Reshaping a minibinder against a CopY family regulator

The target is a CopY family transcriptional regulator from Actinomycetes, or possibly one domain of it: MHAGEHEEGRRRHGELEGQVLMVLWAADRPLTGAEVHEGLGAPELSYKTVLTVLTRLLGKGRVAREKVGRAFVFRPVPDGSADAAERMARVLARGADRAAVLQGFVDAIGPADEAMLRALLEGRPGRRP

The starting design is a 93-residue minibinder: SRADEVERVLREIRRELEKKGAEVEVGRNEYEDYTILRIIVRTPEEKIRQPFYVVREDGKETLMHMPKQFEKVIKLLEKKGLKEIAEKLRALQ

Backbone model:
Amino acid sequence: MHAGEHEEGRRRHGELEGQVLMVLWAADRPLTGAEVHEGLGAPELSYKTVLTVLTRLLGKGRVAREKVGRAFVFRPVPDGSADAAERMARVLARGADRAAVLQGFVDAIGPADEAMLRALLEGRPGRRP
Amino acid sequence: SRADEVERVLREIRRELEKKGAEVEVGRNEYEDYTILRIIVRTPEEKIRQPFYVVREDGKETLMHMPKQFEKVIKLLEKKGLKEIAEKLRALQ
């Protein structure tokens, strides 16, 4: 018996995840799972395998899913903290009254985030508690 | 790093193509085990979106890209007389 001769294409999980992410980042709109599968151009991959990868990427927070009509579409999510921080800084800079914007932000966050922010500010050189 | 090398080439491409009237975006997204870089080029004739995926695994860095879109960027650079930077991009492969 030659079990090793039975061809079963095994991609490293990072390789297939990367290929799915590249399809999503190359798109100019969110894609359905079928469109992702088509964009991979790999007829040996089952649709089910592509959905499994998308589900794994969802769980990692690397893609987002939303329902559009009767279908789910997927889009890539930027890795969060630097992008989120830049967006927050831009929102603050755009505000007509930065003190008011900051006050509103502090009022809107929950106690855990407030505690975290306080700790971060207290840990900065030359900053006061 | 491999991602920094890719980014430097993409930013040079942006500078040169913008001098020739193209609209160009370069983006970078960091994750714990990989980096995504993107270049988006818009001319009156076409729109090219080329992502790059640099994965870090077992102390190695592997670069992946989309070959069809990669070649479109190369051909655009050559058409615009930018052979030196096209060769820099080819060398990333």

The binder lays its strands across a mostly helical site. At the center are the target's Gly18, Leu21, Met22, Trp25 and Ala26. Around them lie the charged Glu15, Glu17, Asp28, Lys60 and Arg62, and a loop running from Val77 to Asp79.

Every structure here is predicted, and every outcome comes from comparing computed interfaces rather than from measurement. Each candidate carries one edit to the template, the best design so far.

1. Q: Binder Arg38, on strand 2, rests against target Trp25. Does R38Y affect binding? A: It seems to: predicted binding improves, and R38Y enters the template. Tyrosine also meets Trp25, and an aromatic ring probably suits the indole better. Elsewhere, binder Asn29 and the Glu30 backbone gain hydrogen bonds to target Asp79.

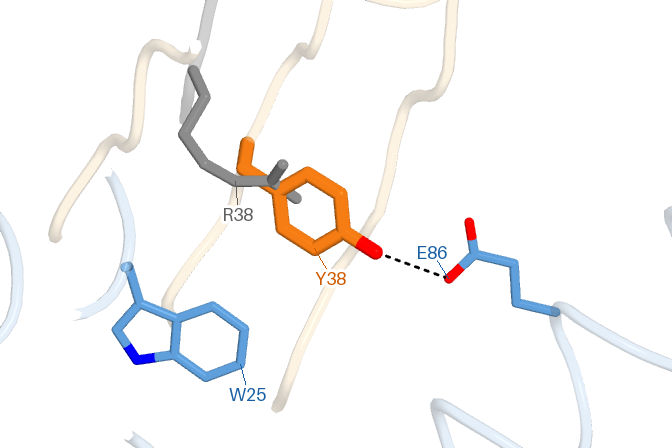
R38Y is shown with the old side chain in gray, the new one in orange, and target Trp25 and Glu86 in blue. In every panel, a dashed line is a polar contact in that particular model; the text counts only contacts that most of the models share.

2. Q: Binder Asn29, on strand 1, touches target Trp25, Pro78 and Asp79 and hydrogen-bonds to the Asp79 backbone. Would swapping in N29E be an upgrade? A: No, a large predicted downgrade. Glutamate keeps that bond, but binder Glu30 and Tyr31 lose theirs to Asp79. A longer, negative side chain may fit poorly beside this acidic residue.

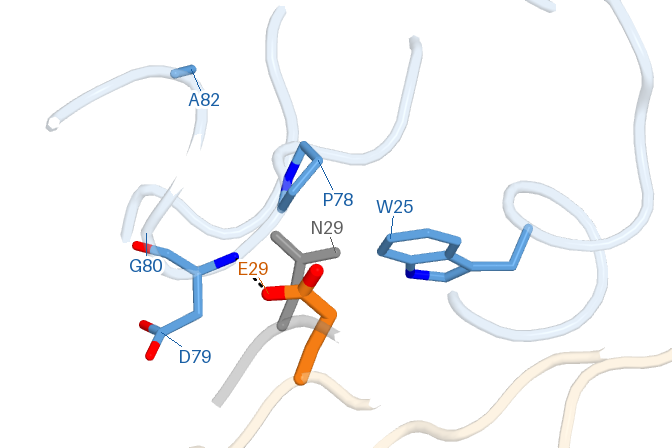
N29E is shown with target Trp25, Pro78 and Asp79.

3. Q: Binder Ile36, on strand 2, leans on target Trp25. Does I36V make the binder less sticky? A: Yes, far less sticky in the prediction. Valine still reaches Trp25, but binder Tyr31 loses its hydrogen bond to the backbone of target Asp79. The missing methyl group may loosen the surrounding fit.

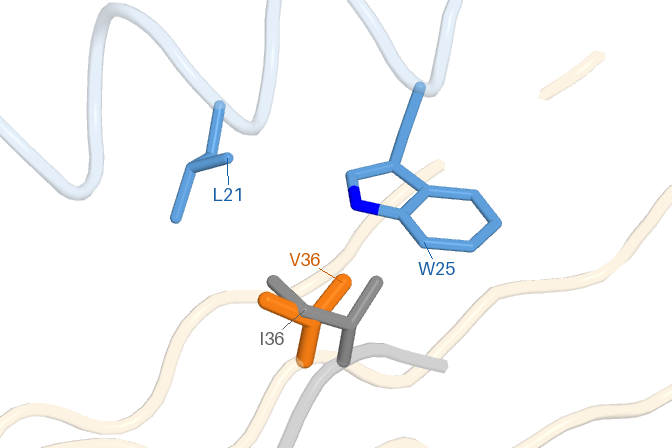
I36V is shown with target Leu21 and Trp25.

4. Q: Binder Tyr53, on strand 3, covers target Gly18 and Met22. Should Y53W go into affinity maturation? A: No; it is predicted to undermine binding. Tryptophan adds contact with target Gly14 and Glu15, while binder Tyr34 gains a hydrogen bond to target Glu17 but stops packing against target Arg62. The larger ring may crowd the helix.

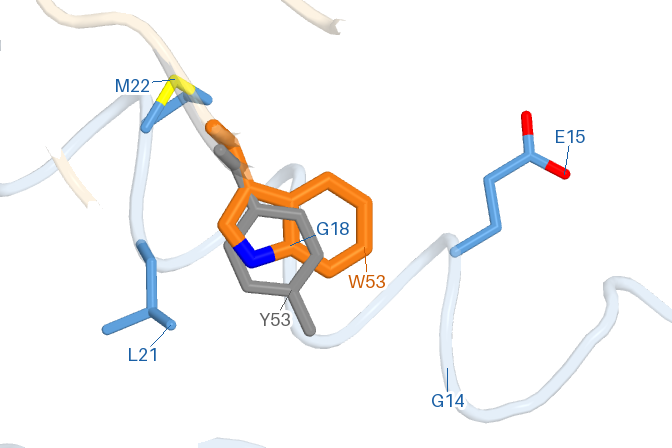
Y53W is shown with target Gly14, Glu15, Gly18 and Met22.

5. Q: Binder Tyr31, on strand 1, lies against target Arg62 and Asp79 and hydrogen-bonds to the backbones of Val77 and Asp79. Is Y31V likely to reinforce the interaction? A: No, it is expected to undermine it severely. No reliable bound arrangement emerges. Valine presumably lacks the reach and the hydroxyl needed to engage the loop.

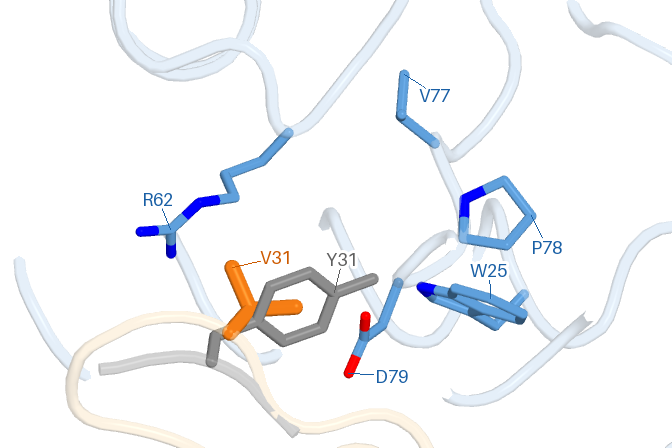
Y31V is laid onto the template's pose beside target Arg62, Val77 and Asp79.

6. Q: Binder Met64, on strand 4, contacts target Gln19 and Met22. Does the M64G candidate hold on more tightly? A: Seemingly not; its modelled grip loosens greatly. Glycine only grazes Met22 and the binder shifts, bringing its Asp33 near the like-charged target Glu17 and breaking the bond from its Tyr31 to target Asp79. Methionine appears to brace this template's position.

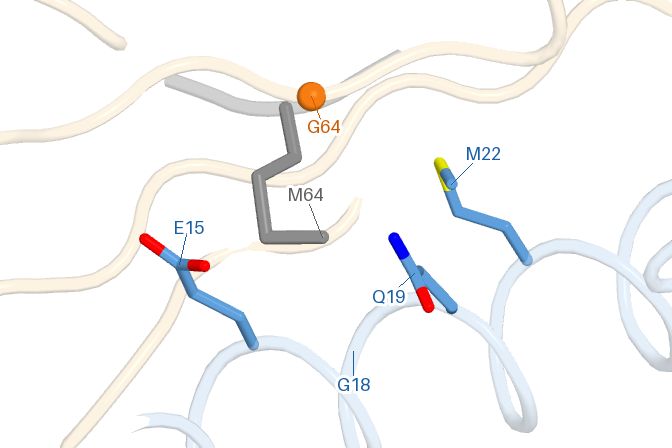
M64G is shown with target Glu15, Gly18, Gln19 and Met22.

7. Q: Binder Tyr31 links target Arg62 with the backbones of target Val77 and Asp79. Does Y31I affect binding? A: It seems to: computed binding weakens sharply. This candidate cannot be placed on the target with confidence. Isoleucine is larger than valine yet also fails, suggesting that hydrophobic bulk cannot replace the ring and hydroxyl.

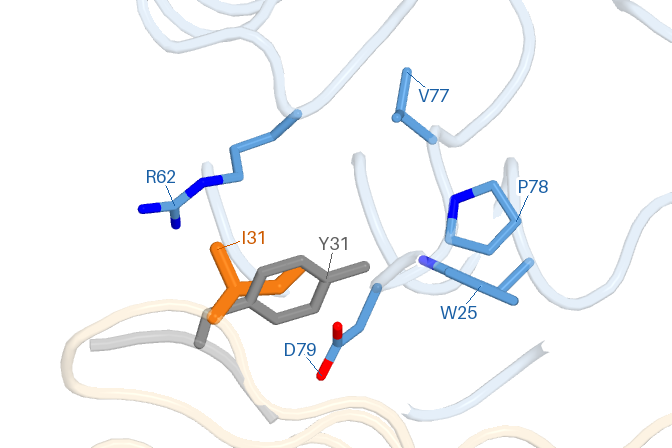
Y31I is laid onto the template's pose beside target Arg62, Val77 and Asp79.

8. Q: Binder Arg49, on strand 3, runs along target Ala26, Ala27 and Asp28, hydrogen-bonding to both alanine backbones. Suppose someone swaps in R49Y: is that an upgrade? A: No, a steep predicted downgrade. The binding geometry becomes uncertain. Arginine can donate several hydrogen bonds to carbonyls at a helix end, which tyrosine probably cannot match.

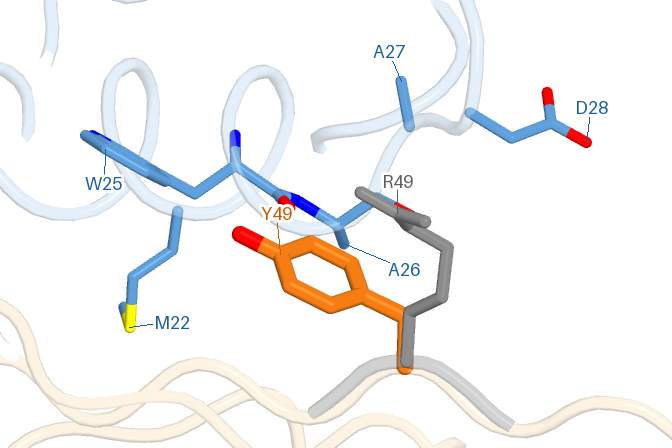
R49Y is laid onto the template's pose beside target Ala26, Ala27 and Asp28.

9. Q: Binder Ile40, on strand 2, has no lasting contact with the target. Does I40H make the binder less sticky? A: No, it is predicted to become stickier, and I40H joins the template. Histidine just brushes target Trp25. A polar ring may suit this edge, though so faint a contact hardly explains the gain.

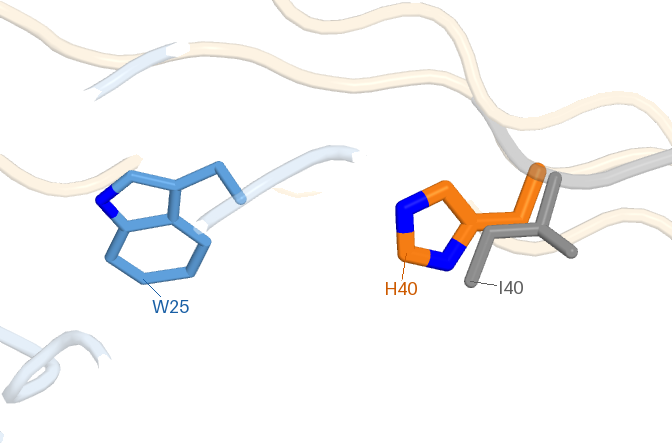
I40H is shown with target Trp25.

10. Q: Binder Arg2, on helix 1, sits away from the target. Should R2L go into affinity maturation? A: Optional; predicted binding seems unaffected, and the template stays. Leucine is also out of reach, and the loss of packing between binder Arg49 and target Ala27 has no evident cost.

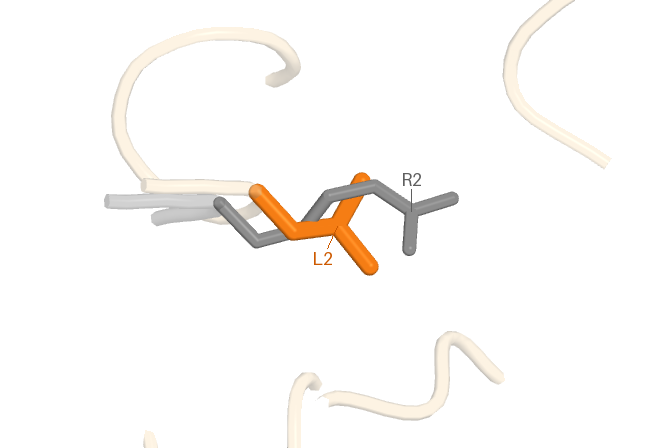
R2L is shown with no target residue close enough to draw.

11. Q: Binder Asp33, in a loop, forms a salt bridge with target Arg62. Is D33A likely to reinforce the interaction? A: No, the prediction is that it undermines it. Alanine finds no consistent partner, so the lost charge pair is the likely cause.

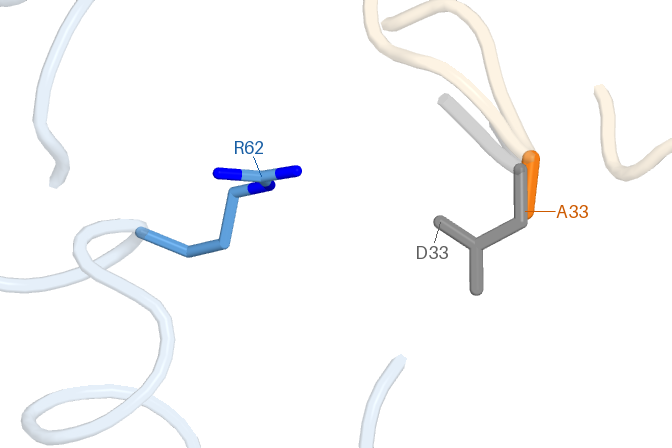
D33A is shown with target Arg62.

12. Q: Binder Glu30, on strand 1, hydrogen-bonds through its backbone to target Asp79. Does the E30R candidate hold on more tightly? A: Seemingly not; its computed grip stays similar, and the edit is left out. Arginine makes the same backbone bond, which probably explains why reversing the charge matters little.

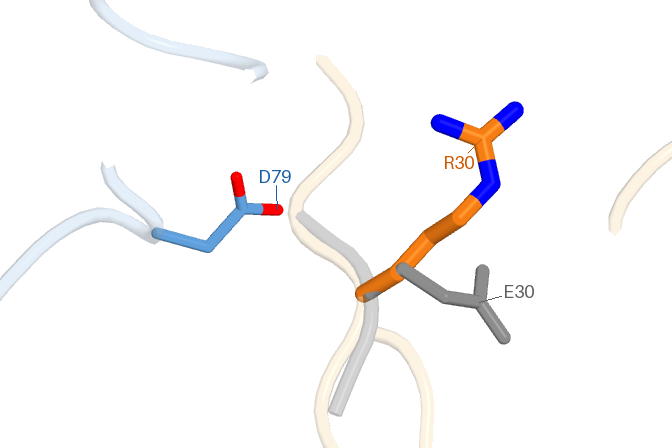
E30R is shown with target Asp79.

13. Q: Binder Asn29 nestles among target Trp25, Pro78 and Asp79, bonding to the Asp79 backbone. Does N29G affect binding? A: It seems to: predicted binding weakens greatly. Glycine scarcely reaches Asp79, and the binder moves. Its Glu30 loses a bond to Asp79, its Tyr31 loses packing there, and its Asp33 parts from target Arg62. Binder Tyr53 gains a bond to target Gly14, but binder Arg14 nears the like-charged target Arg90. Asparagine likely anchors this strand.

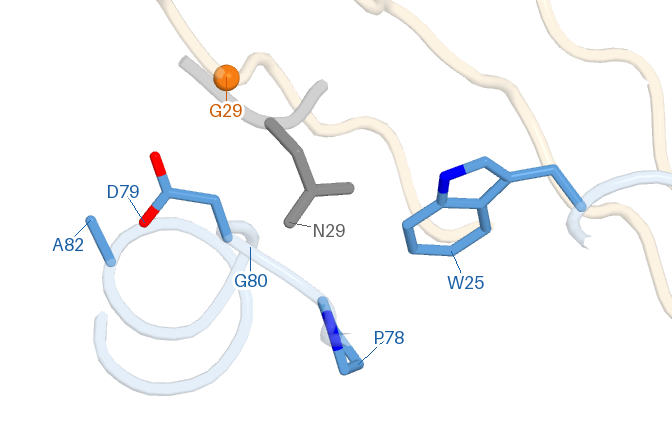
N29G is shown with target Trp25, Pro78 and Asp79.

14. Q: Binder Met66, in a loop, sits on target Met22, Val23 and Ala26. Would M66Y be an upgrade? A: No, more of a wash in the prediction, so methionine stays. Tyrosine covers the same patch, which apparently accepts either side chain. Binder Met64 gains contact with target Gly18, perhaps offsetting a lost bridge between binder Asp33 and target Arg62.

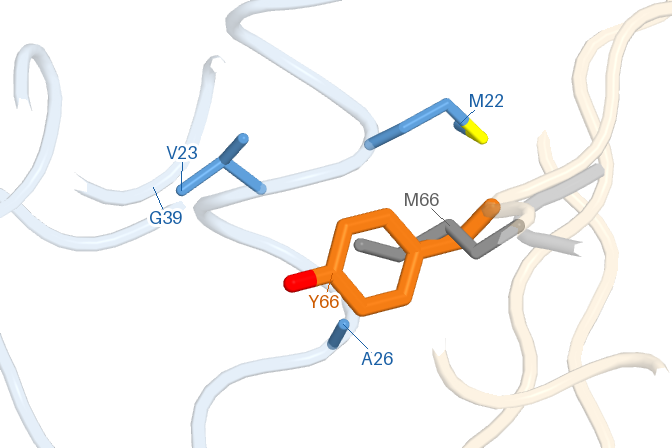
M66Y is shown with target Met22, Val23 and Ala26.

15. Q: Binder Tyr53 now touches target Gly18, Leu21 and Met22. Does Y53A make the binder less sticky? A: No, it is computed to be stickier, and Y53A joins the template. Alanine still meets Gly18 and Met22. Binder Asp33 gains a salt bridge to target Lys60, despite nearing target Glu17, to which binder Tyr34 now hydrogen-bonds. Binder Asn29 and Pro51 come off target Trp25. Since tryptophan also brings the Tyr34 bond yet fares worse, the likelier benefit is that a small side chain lets the sheet settle against the helix.

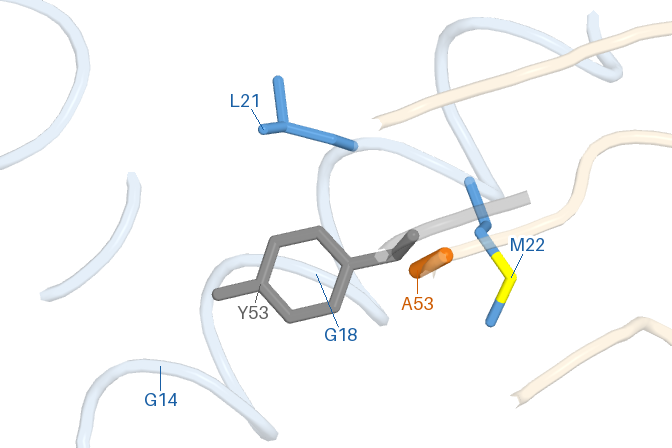
Y53A is shown with target Gly14, Gly18, Leu21 and Met22.

16. Q: Binder His65, in a loop, skims target Met22. Should H65Y go into affinity maturation? A: Optional; modelled binding seems unaffected, and histidine stays. Tyrosine makes the same glancing contact, probably too slight to matter.

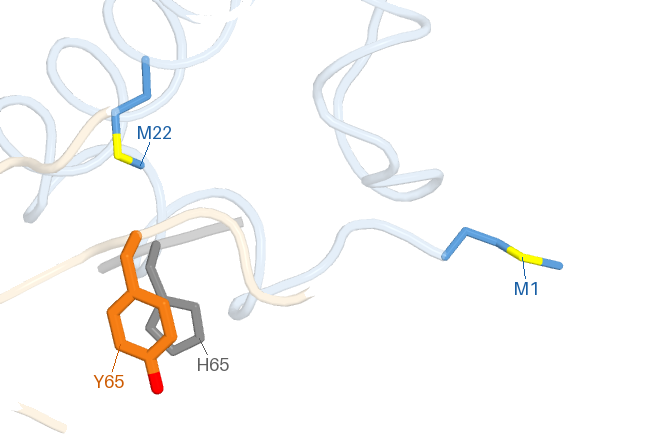
H65Y is shown with target Met1 and Met22.

17. Q: Binder Arg11, on helix 1, has no regular partner on the target. Is R11Y likely to reinforce the interaction? A: No, it is expected to leave it as is, and the template stands. Tyrosine finds no partner either, presumably because the position lies outside the interface.

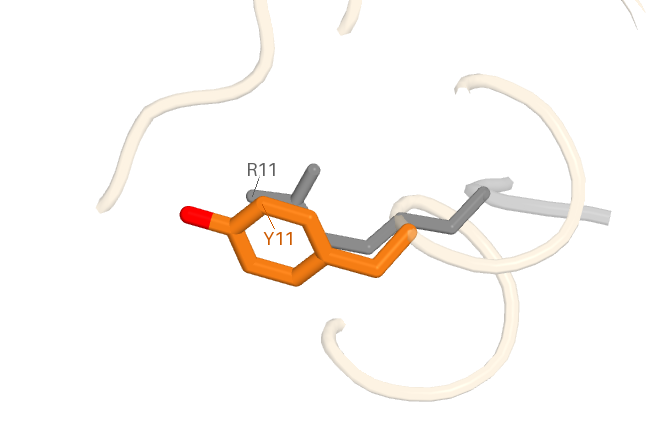
R11Y is shown with no target residue close enough to draw.

18. Q: Binder Val55, on strand 3, fits against target Gly14 and Glu15. Does the V55Y candidate hold on more tightly? A: Seemingly not; its predicted grip loosens. Tyrosine touches the same residues, so the contacts do not explain the loss, though crowding is plausible.

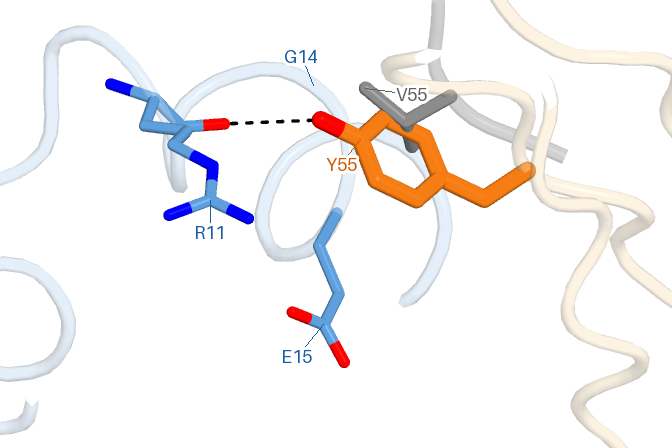
V55Y is shown with target Arg11, Gly14 and Glu15.

19. Q: Binder Met64 now spans target Glu15, Gly18, Gln19 and Met22. Does M64G affect binding in this template? A: It doesn't appear to in the prediction, and methionine stays. Glycine again only grazes Met22, but the binder stays in place, unlike candidate 6. I40H and Y53A, both added since, may make the brace unnecessary, although neither can be singled out.

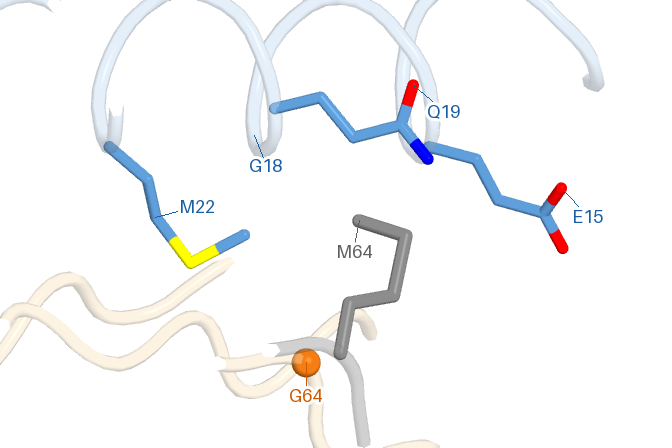
M64G is shown with target Glu15, Gly18, Gln19 and Met22.

The best design carries R38Y, I40H and Y53A, has a confidently modelled interface, and is predicted to bind far better than the start: SRADEVERVLREIRRELEKKGAEVEVGRNEYEDYTILYIHVRTPEEKIRQPFAVVREDGKETLMHMPKQFEKVIKLLEKKGLKEIAEKLRALQ

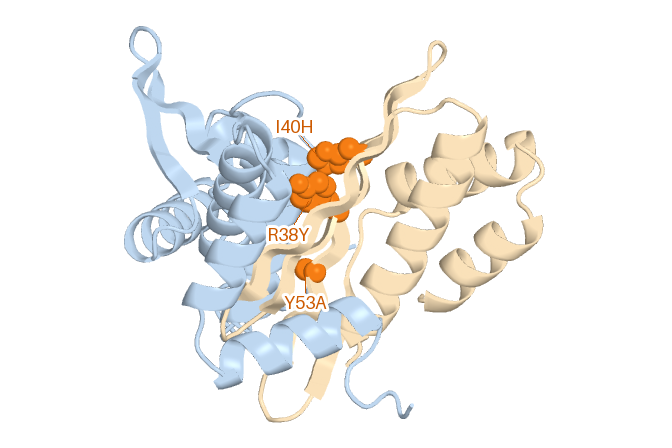
The whole final complex is shown with the target in pale blue, the binder in pale orange, and the side chains changed by R38Y, I40H and Y53A as orange spheres.

The predictions favor surrounding target Trp25 with the binder's Ile36, Tyr38 and His40, the last of which hydrogen-bonds to the Trp25 backbone in the final complex. Even trimming Ile36 to valine is costly.

They also favor specific polar anchors: binder Asn29 and Tyr31 at the target's Val77 to Asp79 loop, binder Arg49 at the backbones of target Ala26 and Ala27, and an acidic binder Asp33 beside target Lys60 and Arg62. They argue against glutamate or glycine at binder position 29, branched aliphatic residues at 31, alanine at 33 and tyrosine at 49.

Opposite target Gly14 and Gly18, the predictions favor small side chains at binder positions 53 and 55 over aromatic rings. Near target Met22, binder position 66 accepts methionine or tyrosine, and methionine is the safer choice at 64, where the cost of removing it depends on the rest of the interface.